# Replacements in a minibinder against a hydrogenase delta subunit

A leucine projects from a helix of the target, among charged side chains, and the starting binder gathers nonpolar residues around it. The target is the delta subunit of the methyl-viologen-reducing hydrogenase from Moorella, or possibly one domain of it, and the binder is a 76-residue minibinder. All structures here are computer models, and all effects on binding are predicted from them rather than measured.

Target sequence: MTNSQEQIIAFCCRHSARRAADRAALEGLALPGAVRLVNVPCSGRISMELILKALEDGAPGVLVLGCHPGACHHLYGSDRARERVTAVRQRLQEAGLNPARVAFASLGPDNAADLTRLLADFVESSWVLTPLASEP

Starting binder: QHHRRRRYRAELGDLYLEIELEFDDDGNAMAEAAVYDAETGRRVSPIMIDPFDSEDEAYDYLDYLEEEFGLRLREL

Folding the sequences together gives this model.
Amino acid sequence: MTNSQEQIIAFCCRHSARRAADRAALEGLALPGAVRLVNVPCSGRISMELILKALEDGAPGVLVLGCHPGACHHLYGSDRARERVTAVRQRLQEAGLNPARVAFASLGPDNAADLTRLLADFVESSWVLTPLASEP
Amino acid sequence: QHHRRRRYRAELGDLYLEIELEFDDDGNAMAEAAVYDAETGRRVSPIMIDPFDSEDEAYDYLDYLEEEFGLRLREL
Repeated sequence: MTNSQEQIIAFCCRHSARRAADRAALEGLALPGAVRLVNVPCSGRISMELILKALEDGAPGVLVLGCHPGACHHLYGSDRARERVTAVRQRLQEAGLNPARVAFASLGPDNAADLTRLLADFVESSWVLTPLASEP
Repeated sequence: QHHRRRRYRAELGDLYLEIELEFDDDGNAMAEAAVYDAETGRRVSPIMIDPFDSEDEAYDYLDYLEEEFGLRLREL
């Protein structure tokens, strides 16, 4: 039984990362069990407060996974999510905490292998790794 | 108040998917899903959480999984 009390939280956009996660899990790809994937209709609904609350509740890291630029069903949702992650990282840095604990990445719905690699890299570091940028 | 729960399972050969739907009194729903090793029963995927704004959205998600991945979800 994995320790669910100290799991990394990955917020996944419904139209991109959630579909990649469904594919990865159902195809038996090696997804780390130390992560909880929380799907949302749009990454733009992920507030700074939600990210900070997850950290305060004990998550070692928070990953926000949005759509590729130009592919967002809610036009600016992924851009908003990236900006909020940047703001949270700045607040962590100002508080003397590691800003790498919070990261943003873009994923498409077919990027199951990329998701698997990104999550594994995030879990393996005692400091949250910078997520892989999606390829143009 | 009391939350209603319904559980579903789909066989995936050496693996199985389990999904638990939880419904609150305000009409919201949440799915919690994971994939398990069929022989050992150990969880081999992340826990996947899907909040929904209605019960209909939750059942639409189950229909999506069955259609997109060719699954057969059976209520437990």

That leucine, target L26, meets binder L12, L17, F69 and L71. Its helix also carries R18, R19, D22, R23 and A25. Alongside, the backbone of binder I47 and I49 forms hydrogen bonds with a target strand at L37 and N39.

## M48E

Binder M48, on strand 4, rests against target A25 and L37. Variant M48E has lower predicted affinity than the starting design, which is kept. The model cannot place this variant reliably, so its contacts are unknown. A likely cause is the cost of burying a carboxylate between nonpolar side chains.

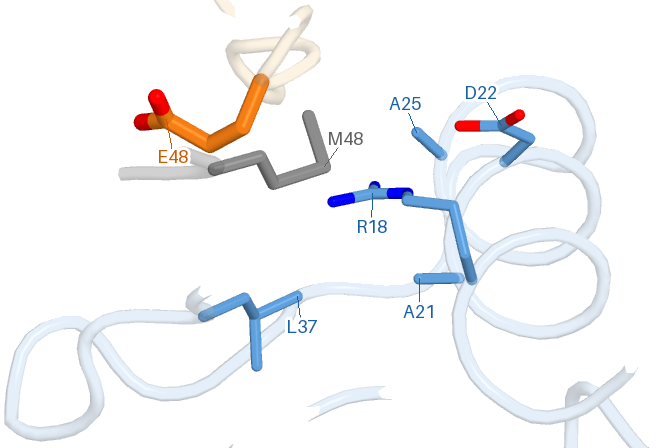
M48E near target R18, A21, D22, A25 and L37, with the old side chain gray, the new one orange and target residues blue. The close-ups each come from a single predicted structure, whose polar contacts are dashed; some don't hold up in repeat predictions, and the text doesn't count them.

## P51K

Binder P51, farther along strand 4, only grazes target N39. When P51K is modeled, the complex is essentially unaffected, and proline stays. Lysine also just brushes N39, suggesting that its longer side chain finds no useful partner.

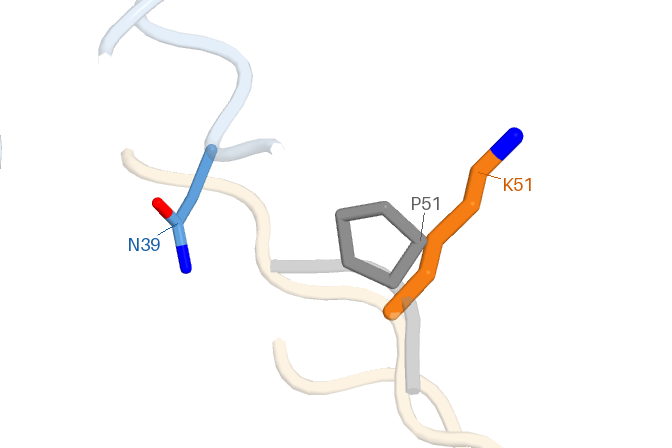
P51K beside target N39.

## D50N

Binder D50, on strand 4, forms a salt bridge with target R18 and lies against N39, to which it hydrogen-bonds. With D50N, the predicted association improves, making this the best design so far.

Asparagine keeps the N39 contacts and gives up the salt bridge, while binder L65 comes against target D22. A neutral amide may be cheaper than a carboxylate to withdraw from water here, enough to outweigh the lost charge pair.

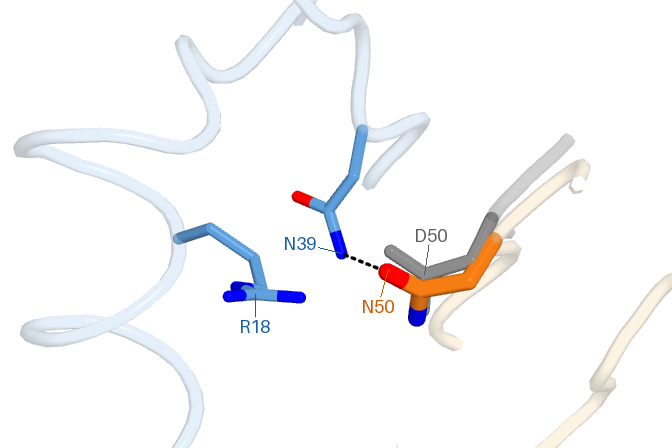
D50N with target R18 and N39.

## I19V

Binder I19, on strand 2, has no persistent contact with the target. Assuming the binder acquires I19V, the complex is expected to be more stable, and the replacement is carried forward.

Valine makes no lasting contact either, and target D22 loses a hydrogen bond from binder Y61 and its packing with binder L65. The contacts do not explain the gain.

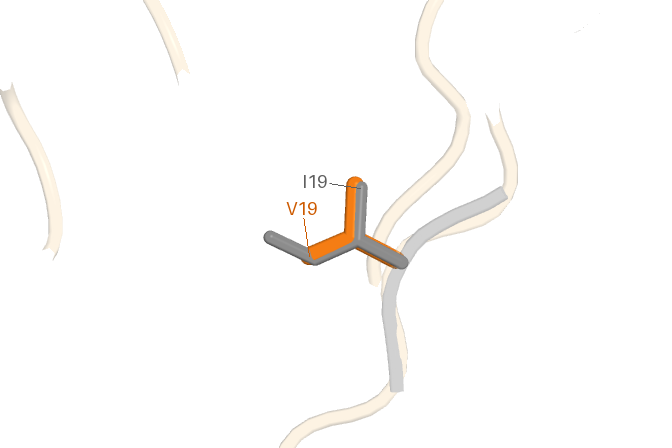
I19V, with no target residue near enough to draw.

## E68D

Binder E68, on helix 1, forms salt bridges with target R19 and R23. Variant E68D has higher predicted affinity than the best design so far and takes its place.

Aspartate pairs with R19 alone. Being shorter by a methylene group, it may lose less freedom of motion on binding, which could offset the missing bridge.

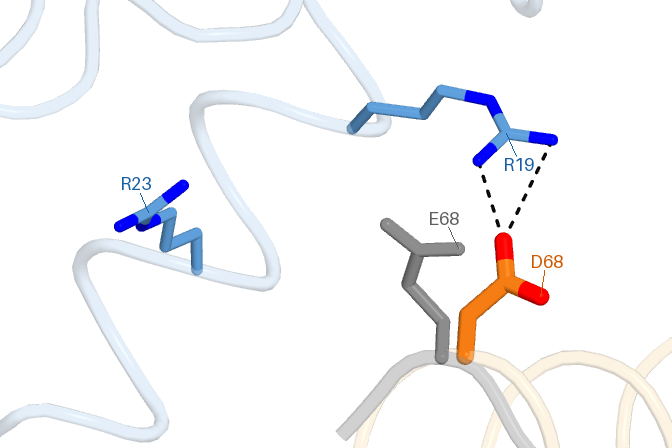
E68D with target R19 and R23.

## S54T+D68E

Binder S54 lies in a loop without a regular target partner, while D68 pairs with target R19. When S54T+D68E is modeled, the complex is destabilized, and neither replacement is kept.

T54 finds no partner, and E68 again bridges R19 and R23. The preceding design isolates the difference at position 68, so the return to glutamate is the likelier cause, although threonine may contribute.

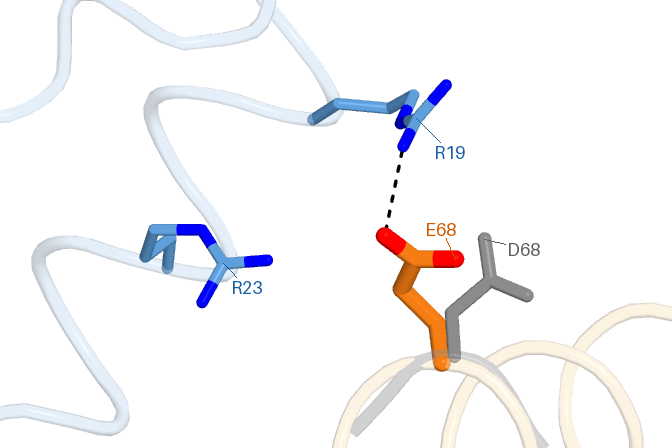
D68E with target R19 and R23.

## R43W+L65K

At this stage, binder loop residue R43 only skims target Q7 and G33, and binder L65, on helix 1, scarcely reaches target D22. With R43W+L65K, the predicted association deteriorates sharply, and the pair is dropped.

No dependable arrangement of the complex emerges. A bulky indole could disturb the loop, or lysine could be unwelcome near the target's arginine-rich helix, but the effects cannot be separated.

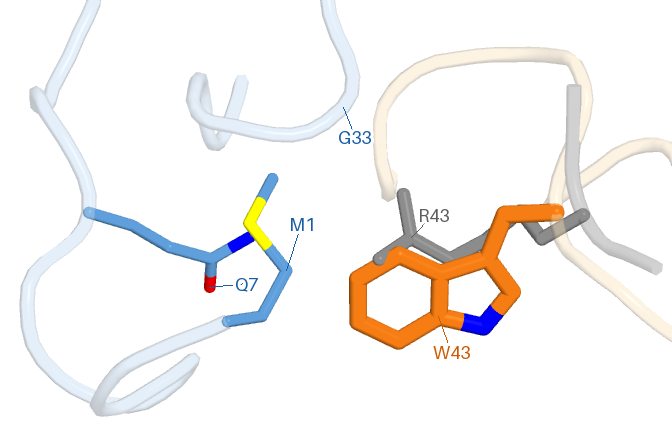
R43W with target M1, Q7 and G33.

## L12H+I49V

Binder L12, on strand 1, touches target L26. Binder I49, on strand 4, lies against target R36 and V38 and shares backbone hydrogen bonds with L37 and N39. Assuming the binder acquires L12H+I49V, the complex is predicted to be more stable, and both are carried forward.

Histidine stays against L26 and adds a hydrogen bond to its backbone, while valine preserves the contacts of isoleucine. Binder E32 gains a salt bridge with target R36, and binder L17 leaves L26. Histidine's combination of a flat ring and polar nitrogens may help, but the credit belongs to the pair.

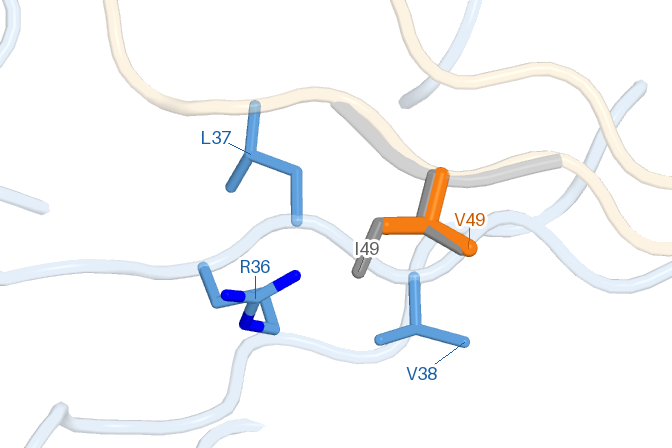
I49V with target R36, L37 and V38.

## M48I

Binder M48 still spans target A25 on the helix and L37 on the strand. Variant M48I has much lower predicted affinity than the best design so far, so methionine stays.

Isoleucine keeps L37 but touches A21 in place of A25. Binder S45 and P46 gain contacts with target A25 and V35, respectively, while binder N50 loses a hydrogen bond to target R18. Nonpolar character alone seems insufficient: a side chain branched near the backbone probably fits this space less well than slender, flexible methionine.

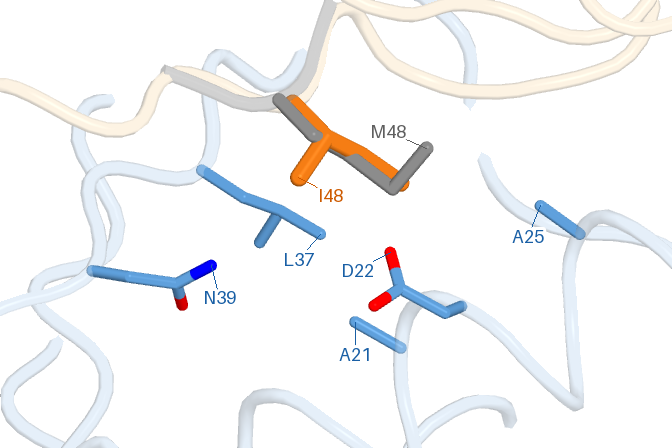
M48I with target A21, D22, A25, L37 and N39.

## V44T+Y61E

Binder V44, in a loop, lightly brushes target L29 and L31, and binder Y61, on helix 1, leans on target R18. When V44T+Y61E is modeled, the complex is stabilized, and this becomes the best design so far.

T44 remains peripheral, whereas E61 forms a salt bridge with R18. Binder N50 trades its hydrogen bonds to target R18 and N39 for one to R14, which also bonds to the backbone of binder P51. Binder S45 settles against target A25. The new charge pair is a plausible source of the gain, though neither replacement is examined alone.

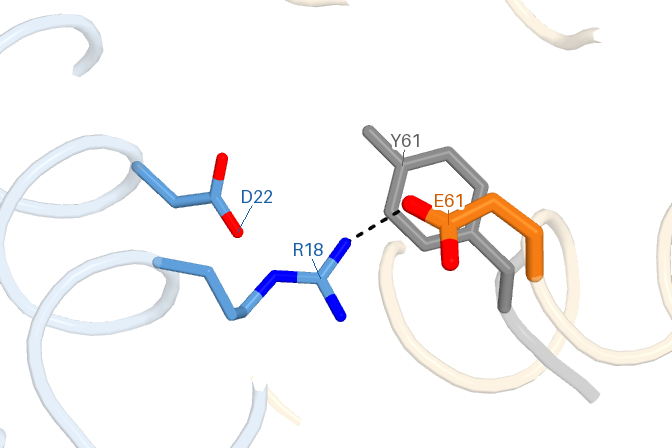
Y61E with target R18 and D22.

## V49I+N50E

Binder V49 touches target R36 and pairs with the target strand, while binder N50 hydrogen-bonds to target R14 and rests on N39. With V49I+N50E, the computed association weakens greatly, and both are discarded.

I49 retains the contacts of valine, and E50 forms salt bridges with R14 and R18, but binder Y64 loses its packing against target R18 and D22. The new bridges may not repay that loss. This agrees with the earlier preference for an amide over an acid at position 50, although isoleucine may share the blame.

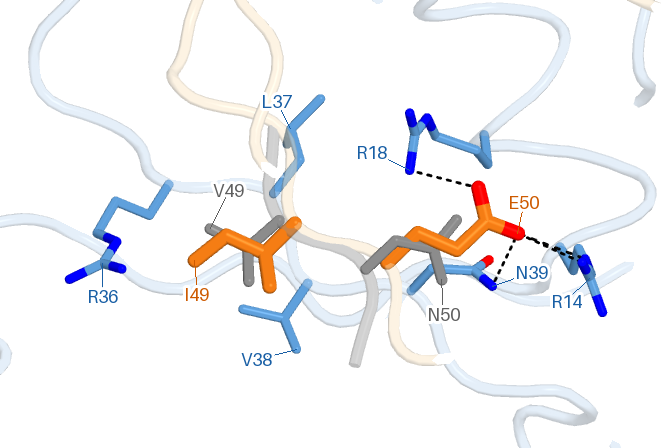
V49I+N50E with target R14, R18 and R36 through N39.

## S45A+E61K

Binder loop residue S45 touches target A25, and binder E61 pairs with target R18. Assuming the binder acquires S45A+E61K, the complex is expected to be far less stable, so neither is adopted.

A45 reaches target L31 as well as A25. K61 forms a salt bridge with target D22 but brings positive charge close to R18, and the hydrogen bonds from binder N50 and P51 to target R14 disappear. Repulsion is a reasonable explanation, although the effect of alanine is not isolated.

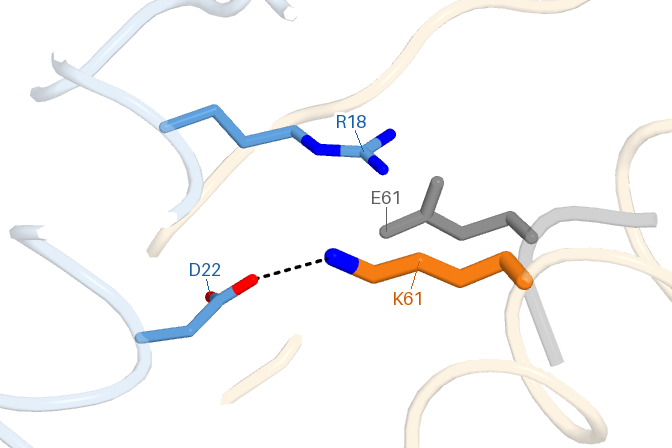
E61K with target R18 and D22.

## R43Y+M48Y

Binder R43 makes only glancing contact with target G33, while M48 sits against target A25 and L37. Variant R43Y+M48Y has far lower predicted affinity than the best design so far and is set aside.

The model yields no trustworthy placement. A rigid ring with a polar hydroxyl may suit position 48 poorly, but an aromatic residue at position 43 could also be costly.

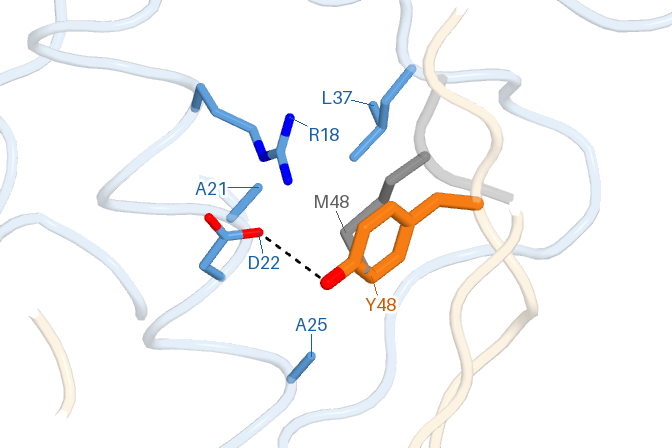
M48Y with target R18, A21, D22, A25 and L37.

## V35W+F69K

Binder V35, on strand 3, contacts target A25 and L26. Binder F69, on helix 1, covers target D22, R23 and L26. When V35W+F69K is modeled, the complex is destabilized, and the earlier residues remain.

Tryptophan keeps the partners of valine, but lysine loses R23. Also lost are the hydrogen bond from binder H12 to L26 and the packing of binder S45 on A25 and Y64 on D22. Tryptophan may crowd its neighbors, and lysine probably makes a poor substitute for a broad nonpolar ring beside an arginine.

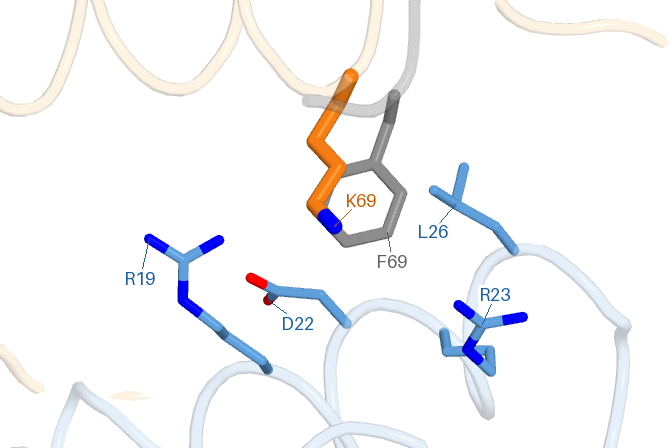
F69K with target R19, D22, R23 and L26.

## E32V+M48W

Binder E32, on strand 3, now only grazes target R36, and M48 retains target A25 and L37. With E32V+M48W, the predicted association deteriorates, and the pair is not kept.

V32 has no consistent target contact, while W48 touches the same residues as methionine. The indole may fit less comfortably, or removing an acid near R36 may cost some attraction; the contacts do not settle the matter.

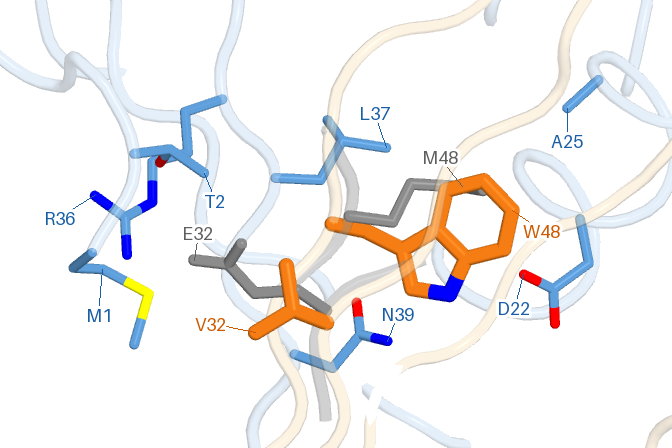
E32V+M48W with nearby target residues, including D22, A25, R36, L37 and N39.

## V49I+P51K

Binder V49 lies against target R36 within the strand pairing, and the backbone of binder P51 hydrogen-bonds to target R14. Assuming the binder acquires V49I+P51K, the complex is predicted to be much less stable, and the best design so far stands.

I49 adds contact with target V38, but K51 merely brushes N39. Both binder positions 50 and 51 lose their bonds to R14, and binder Y64 no longer rests on target R18 and D22.

P51K is neutral in the starting design, where the R14 bond is absent, so its cost may depend on context. Alternatively, V49I may be responsible, since both designs with that replacement lose the same Y64 packing.

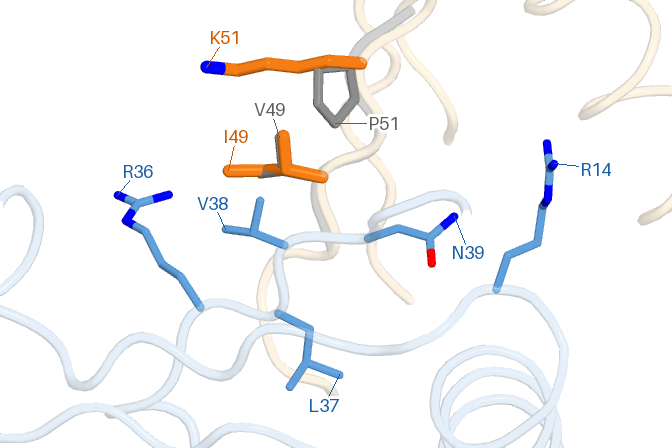
V49I+P51K with target R14 and R36 through N39.

## H12R

Binder H12 lies against target L26 and hydrogen-bonds to its backbone. Variant H12R roughly matches the best design so far in predicted affinity, and histidine is retained. Arginine reproduces both interactions, suggesting that this position accepts different shapes that combine a packing surface with a hydrogen-bond donor.

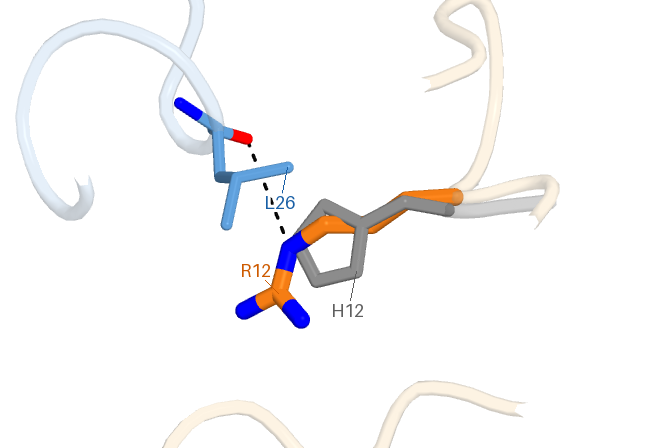
H12R beside target L26.

## L12H+I19V+V44T+I49V+D50N+Y61E+E68D

The best design overall is the one reached with V44T+Y61E, which carries all the retained replacements. It is predicted to bind far better than the starting design, and its interface is modeled with confidence.

Final binder: QHHRRRRYRAEHGDLYLEVELEFDDDGNAMAEAAVYDAETGRRTSPIMVNPFDSEDEAYDELDYLEEDFGLRLREL

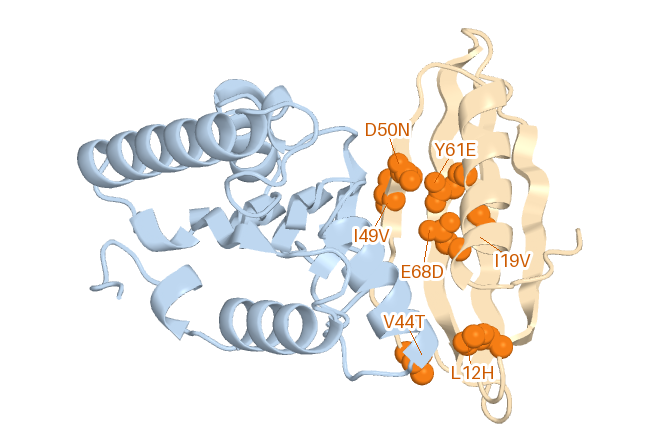
The whole final complex, with the target pale blue, the binder pale orange and side chains that differ from the start shown as orange spheres.

The predictions favor a binder that pairs its backbone at positions 47 and 49 with the target strand and covers the adjacent nonpolar surface. Methionine at position 48, against target A25 and L37, is preferred to glutamate or isoleucine, and designs with aromatic residues there also fare worse. Around target L26, the favored binder has nonpolar L15, V35 and F69, with histidine or arginine at position 12 to reach the backbone. Valine is favored over isoleucine at position 49, though only on evidence from paired replacements.

Toward the target's arginines, the predictions favor aspartate at binder position 68 for R19 and, less directly, glutamate at 61 for R18. Neutral N50 and the backbone of P51 engage target R14, while binder Y64 lies across R18, R19 and D22. The models argue against an acid at position 50 and, with the caution due to paired changes, against lysine at 61, 65 or 69 and aromatic residues at 43. Extra salt bridges are no guarantee of better predicted binding: at positions 50 and 68, the favored residue gives one up.